Substitutions in a minibinder directed at a HicB-like antitoxin domain

The target surface covered by the binder comprised a strand, the face of a neighbouring helix and the loops adjoining them, with both hydrophobic and charged side chains exposed. The target was a HicB-like antitoxin domain-containing protein from the Microgenomates group, and its sequence here may represent a single domain. Nothing below rests on binding measurements: structures and outcomes alike were computed.

Target sequence: MKTSILRYNVIIRKENRTFIAYVPSLGISDFGKTLEEAKRHVREAITCHIEGLIKTATEVPPPDAEEYYISYAEIPVPAGIKFAF

Starting binder, 64 residues: SEALDEAYRLAKEQVGIEKEEFEMPIVNKPVEPNYEQVILQSKKGRYIFLYFNGKAELVLARPA

Structure prediction before any mutation:
């Protein structure tokens, strides 16, 4: 039996004392109390998702591209705008 | 949601953990396929369920 490695990008952010891991191409989230725990947990969630795809005879999404870039954009707005946050 | 309700029911039935013991649950609705993944975590362990076609299944158990 031959195995393959699938790569899916994970974006991790800290909210308060919790690390939230998000997998954009799969739409999956998980969390942990540390960065390493969030990484471990989301890997489990991805694994369970792939197993579910296989069980339901659903096509497994291709791996994410090898190059992946995250940036930001600064948008000028009128002074005095209130934010809903 | 139905997926969360079914996951709570299975957690009680199969693992013996009441829904009030779990931390805030995570319900993932992956891009594909159109099923849901429910993650329940408590001091007693971490459990992942899949919900598809009105049916839930425990697929990962990490007891404390």
């Amino acid at each position: 039996m031959k195995t393959s490695i699938l790569r899916y990008n994970v974006i991790i952010r800290k909210e308060n004392r919790t690390f939230i891991a998000y997998v954009p191409s799969l739409g999956i989230s998980d969390f942990g109390k540390t960065l390493e725990e969030a990484k471990r947990h989301v890997r489990e969630a991805i694994t369970c998702h792939i197993e579910g795809l296989i069980k339901t005879a659903t096509e497994v999404p291709p791996p994410d591209a090898e190059e992946y870039y995250i940036s930001y954009a600064e948008i000028p707005v009128p002074a005095g705008i209130k934010f809903a946050f | 949601s139905e997926a969360l309700d079914e996951a709570y029911r299975l957690a009680k039935e199969q693992v013996g953990i009441e829904k009030e013991e779990f931390e805030m649950p995570i319900v993932n609705k992956p891009v594909e396929p159109n099923y849901e993944q429910v993650i329940l975590q408590s001091k007693k362990g971490r459990y992942i369920f899949l919900y598809f076609n009105g049916k839930a299944e425990l697929v990962l158990a990490r007891p404390a």

In the starting model, the binder's first strand and the following loop lay along target residues L26 to F31. Its second, third and fourth strands covered the target helix from H41 to T56. Each variant was made from the best design so far, termed the incumbent, and compared with it. All substitutions were in the binder.

1. E23P, N28M, P30S and V31P, made together in the first strand and following loop, were computed to be unfavorable. Binder N28 and V31 had hydrogen-bonded to the backbone of target S29 and L26, respectively, and the variant could not be placed reliably. Proline lacks a backbone NH and methionine lacks asparagine's amide, so both bonds were plausibly at risk, but no single substitution could be blamed.

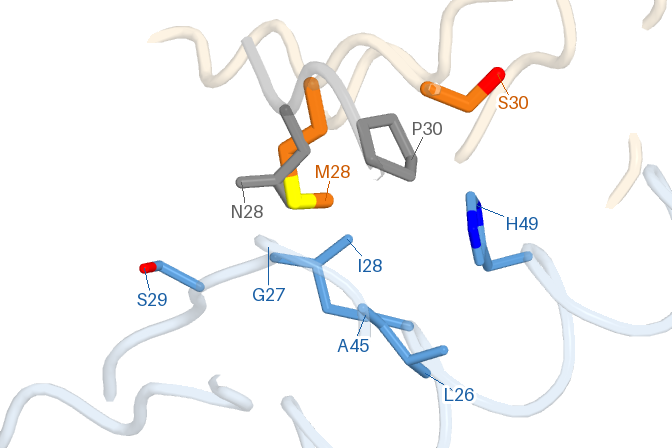
N28M and P30S, with old side chains in gray, new ones in orange, and target residues including L26, I28, S29 and H49 in blue. Throughout, dashed lines are the polar contacts of just the one model drawn; a bond that most other predictions lack is treated as absent in the text.

2. With Y35R, in the second strand, predicted affinity was much higher. The tyrosine had hydrogen-bonded to target H49 and rested against G52 and L53. Arginine kept the L53 contact and hydrogen-bonded instead to target T56 and T58, whose oxygens suit a long, flexible donor. Binder E32 also gained a hydrogen bond to target H49 and contacts with L53 and P61, suggesting that part of the benefit was indirect. This variant became the incumbent.

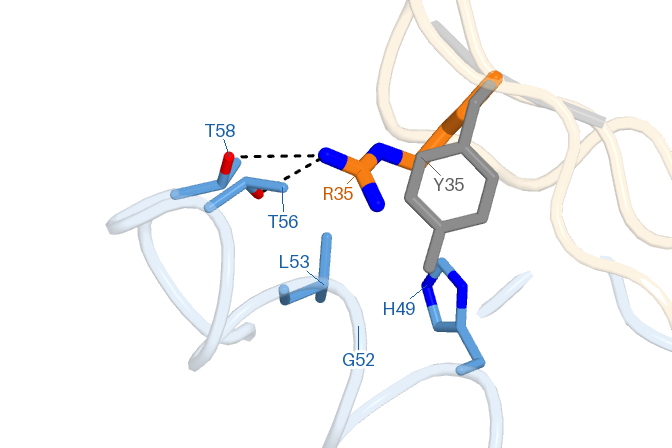
Y35R with target H49, G52, L53, T56 and T58.

3. The loop substitution K29L made the modelled interaction much weaker. Lysine and leucine each only grazed target G27, so the contacts did not explain the result.

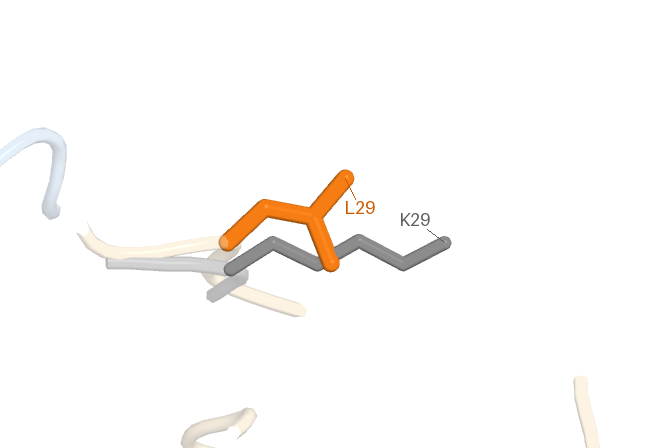
K29L, with no target residue near enough to be drawn.

4. P30I, in the same loop, had a strongly negative predicted effect. Proline had rested against target H49, whereas the isoleucine variant had no well-defined binding position. The proline ring restricts the backbone and may have held the loop in a shape that fitted the target.

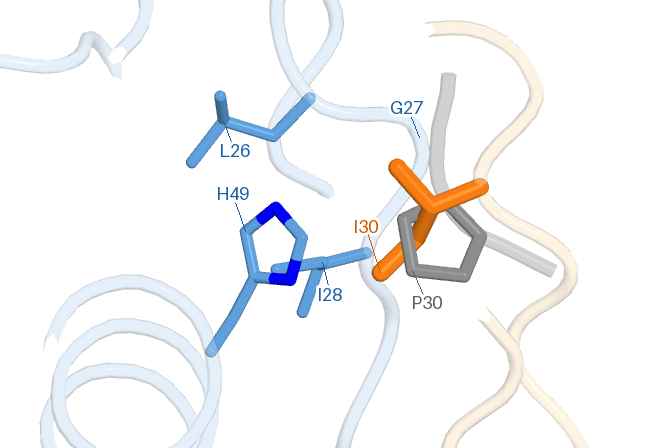
P30I beside target L26, G27, I28 and H49.

5. Predicted affinity was much lower with the loop substitution E32Y. Glutamate had hydrogen-bonded to target H49 while lying against L53 and P61; tyrosine retained only the P61 contact. The bulky ring apparently could not present a polar group to the histidine in the same way.

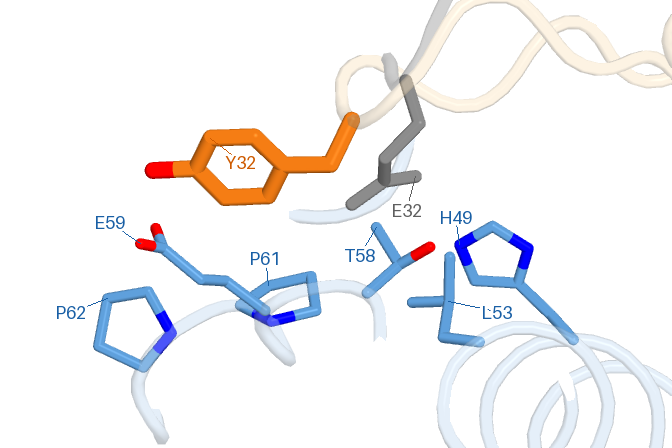
E32Y among target residues including H49, L53 and P61.

6. R46K, in the third strand, was computed to be highly unfavorable. Lysine preserved the salt bridges to target D30 and E44 but lost arginine's packing against target H41 and its hydrogen bond to that residue's backbone. Binder I48 also lost contact with target E44. Positive charge alone therefore seemed insufficient where the broad guanidinium group could engage several partners at once.

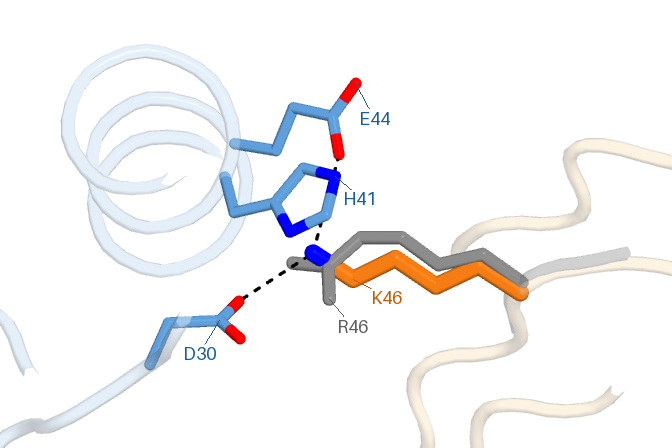
R46K with target D30, H41 and E44.

7. The modelled interaction became much weaker with P30Y. Tyrosine kept proline's contact with target H49, hydrogen-bonded to it and also touched I28. However, binder V31 lost its backbone hydrogen bond and packing with target L26, and binder N28 no longer packed against target S29. The larger side chain probably made its contacts at the cost of displacing the loop.

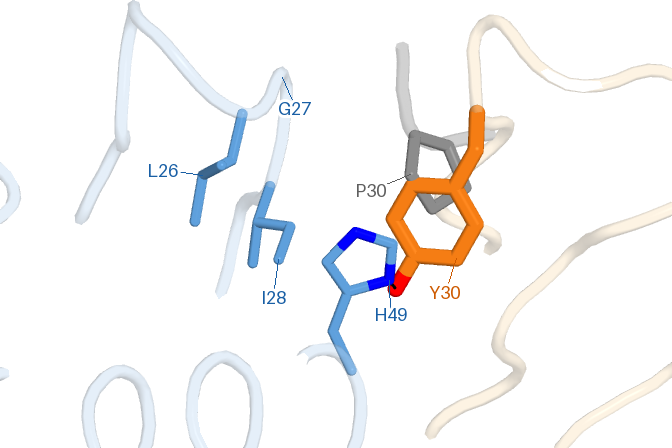
P30Y beside target L26, G27, I28 and H49.

8. For Q37R, in the second strand, the predicted effect was strongly negative. Glutamine had touched target A45 and hydrogen-bonded to its backbone; arginine lay against target I28 and H49 instead. Binder N28 and I48 gained contacts, but I48 parted from target E44 and C48, and binder I26 from target D30. This rearrangement suggested that arginine was too long for the site.

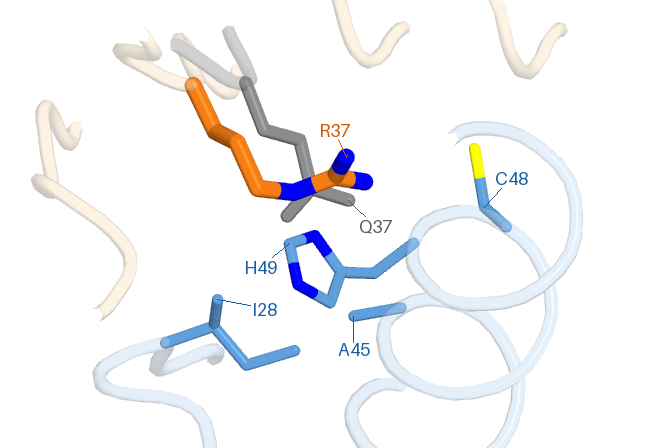
Q37R with target I28, A45, C48 and H49.

9. R35I lowered predicted affinity greatly. Isoleucine touched target L53 and T56 but could not replace arginine's hydrogen bonds to T56 and T58, and the bond from binder E32 to target H49 also disappeared. As in variant 2, arginine appeared to support a polar network that hydrophobic packing did not replace.

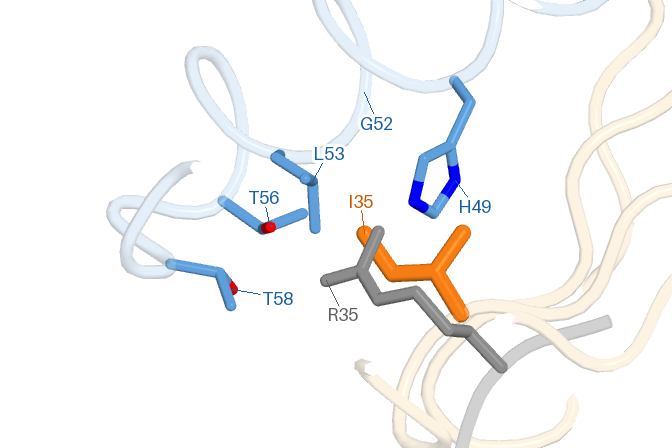
R35I with target H49, G52, L53, T56 and T58.

10. The combination of R35E, I39L, R46N and F52Y, across the second and third strands, was computed to be highly unfavorable. No reliable arrangement of the complex emerged. Removing the arginines that had engaged the target's threonines and its acidic D30 and E44 was a plausible cause, although the individual effects were not separated.

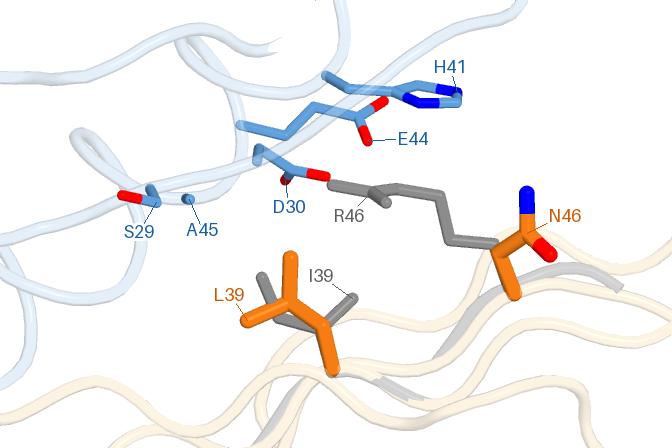
R46N and I39L, superimposed on the incumbent's pose, with target S29, D30, H41, E44 and A45.

11. E32H made the modelled interaction weaker. Histidine stayed against target L53 and P61 but hydrogen-bonded to the backbone of target E59 instead of to H49, while binder L50 gained contact with target C48. The retained packing and alternative bond may explain why the penalty was smaller than with tyrosine.

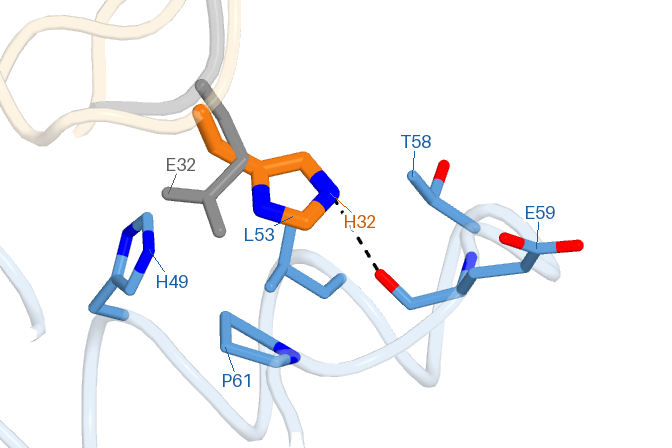
E32H with target H49, L53, T58, E59 and P61.

12. E32D had a large negative predicted effect. Aspartate, with the same charge but one methylene fewer, lost the hydrogen bond to target H49 and the P61 contact, and merely brushed L53 and T58. Side-chain reach thus seemed important here.

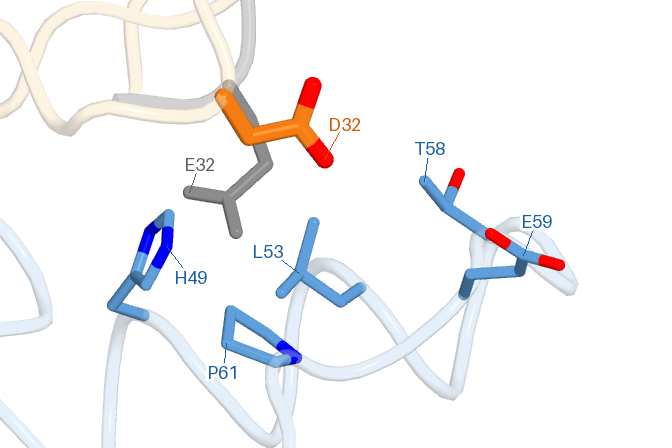
E32D with target H49, L53, T58, E59 and P61.

13. When N28M, P30S, E32S and R35N were combined, predicted affinity was much lower. The original residues had formed a stretch of interface extending from target I28 and S29 past H49 to T58, and without them the binder's placement was uncertain. The result agreed with the earlier sensitivity of binder positions 30, 32 and 35 but did not apportion the loss.

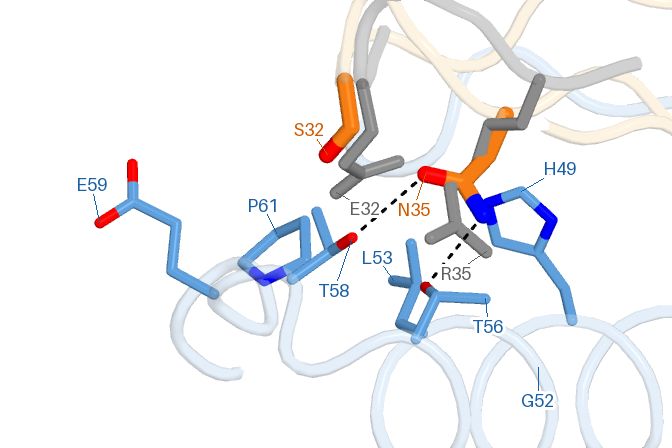
R35N and E32S among target residues including H49, L53, T56, T58 and P61.

14. The loop substitution V31K was computed to be favorable. Lysine preserved valine's backbone-to-backbone hydrogen bond with target L26, packed against S25 in place of L26, and added a hydrogen bond to the backbone of target P24. Binder E32 and R35 both gained packing against target H49, and R35 against target T58. A longer, polar side chain seemed to extend the interface without disturbing the backbone pairing. V31K was carried forward.

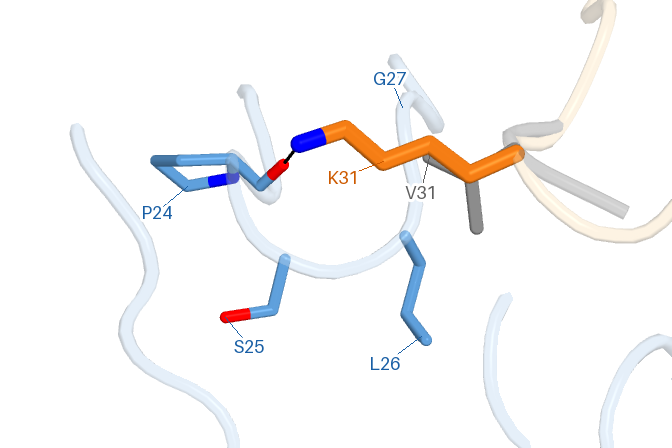
V31K beside target P24, S25, L26 and G27.

15. With P25L, I26M, E32Q and L50Q together, the modelled interaction became stronger. In the first strand, binder L25 only grazed target F31, while M26 kept isoleucine's contacts with target D30 and F31 and added S29. Binder Q32 retained glutamate's contacts, including the bond to target H49, suggesting that negative charge was dispensable. In the third strand, where leucine had scarcely reached target G52, Q50 hydrogen-bonded to the backbone of target C48 and H49. Binder M24 and I39 also closed on target F31, and binder R46 gained a bond to target H41, although binder K31 lost contact with target S25. No substitution could be credited alone, and all four entered the incumbent.

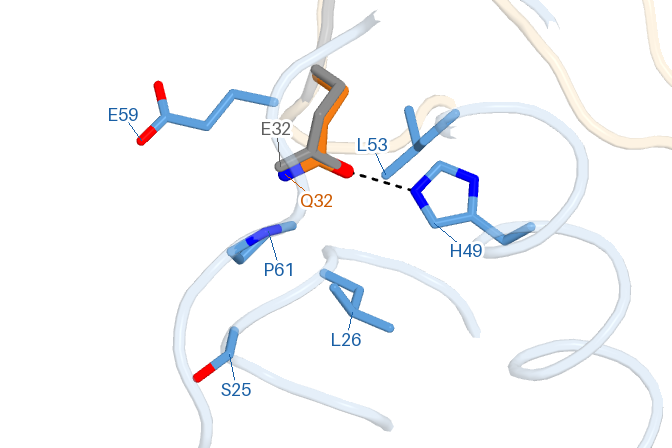
E32Q among target residues including H49, L53 and P61.

16. N28E, Q32N, F52Y and L60E jointly had a strongly negative predicted effect. The model gave no dependable binding position, leaving the cause uncertain. Binder L60, in the fourth strand, had lain against target E44 and C48, where a glutamate might be repelled, and asparagine at binder position 32 may have been too short, as aspartate appeared to be.

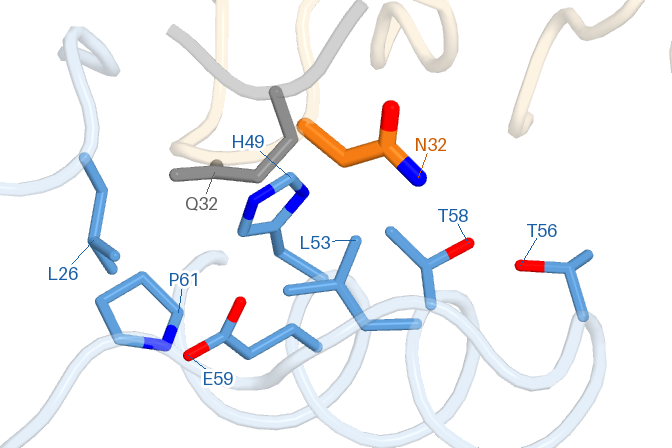
Q32N, superimposed on the incumbent's pose, with target residues including H49, L53 and P61.

17. Q50N left predicted affinity essentially unchanged. Asparagine kept the hydrogen bond to the backbone of target C48 but lost the packing there and the bond to H49, while binder I48 gained contact with target A45. The lost contacts were presumably minor or compensated. The incumbent retained Q50.

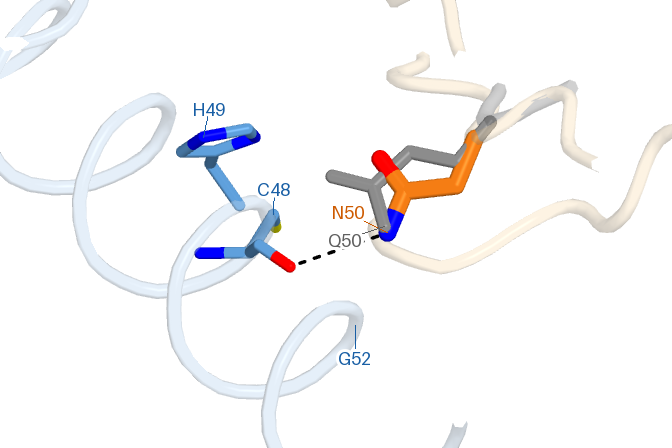
Q50N with target C48, H49 and G52.

18. R46V was computed to be highly unfavorable. Valine maintained none of arginine's contacts with target D30, H41 and E44. Binder R62 took up a salt bridge to target D30 and a bond to the H41 backbone, but binder M26, Q37 and I48 each lost packing. A nearby arginine apparently could not stand in for one at position 46.

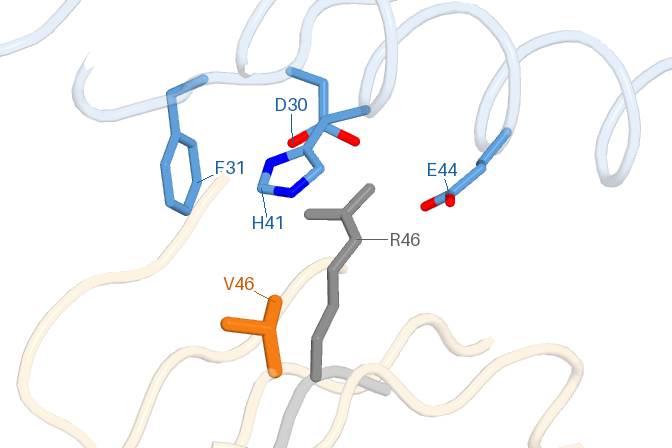
R46V with target D30, F31, H41 and E44.

The best design overall was variant 15, which carried P25L, I26M, V31K, E32Q, Y35R and L50Q. Its interface was modelled with confidence, and its predicted affinity was much higher than that of the starting binder.

Final sequence: SEALDEAYRLAKEQVGIEKEEFEMLMVNKPKQPNREQVILQSKKGRYIFQYFNGKAELVLARPA

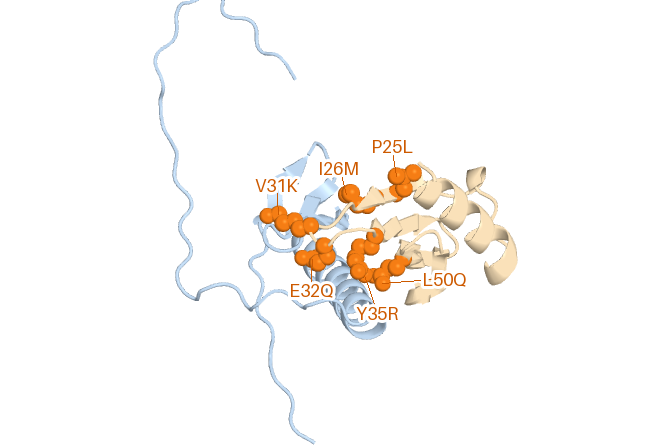
The final complex, with the target in pale blue, the binder in pale orange and side chains that differ from the start as orange spheres.

The predictions favored a binder with an arginine near each end of the covered helix: R35 hydrogen-bonding to target T56 and T58, and R46 joining target D30, H41 and E44. Between them, binder position 32 was best served by glutamate or glutamine, able to bond to target H49 while lying against L53 and P61, and position 37 by glutamine directed at the backbone of target A45. In the binder loop, the models preferred proline at 30 and lysine at 31, with the backbone bond to target L26 intact. Either amide side chain served at binder position 50. The best design also placed hydrophobic side chains against target F31 (binder M24, M26 and I39) and C48 (binder I48, V59 and L60), although their separate contributions were not tested.

The predictions disfavored shorter replacements for either arginine, even lysine at 46, as well as short or aromatic side chains at 32, bulkier ones at 30, arginine at 37 and, for unexplained reasons, leucine at 29. Overall, they rewarded polar groups with the reach and shape to meet their partners; conserving charge or adding contacts was not enough when key hydrogen bonds were lost.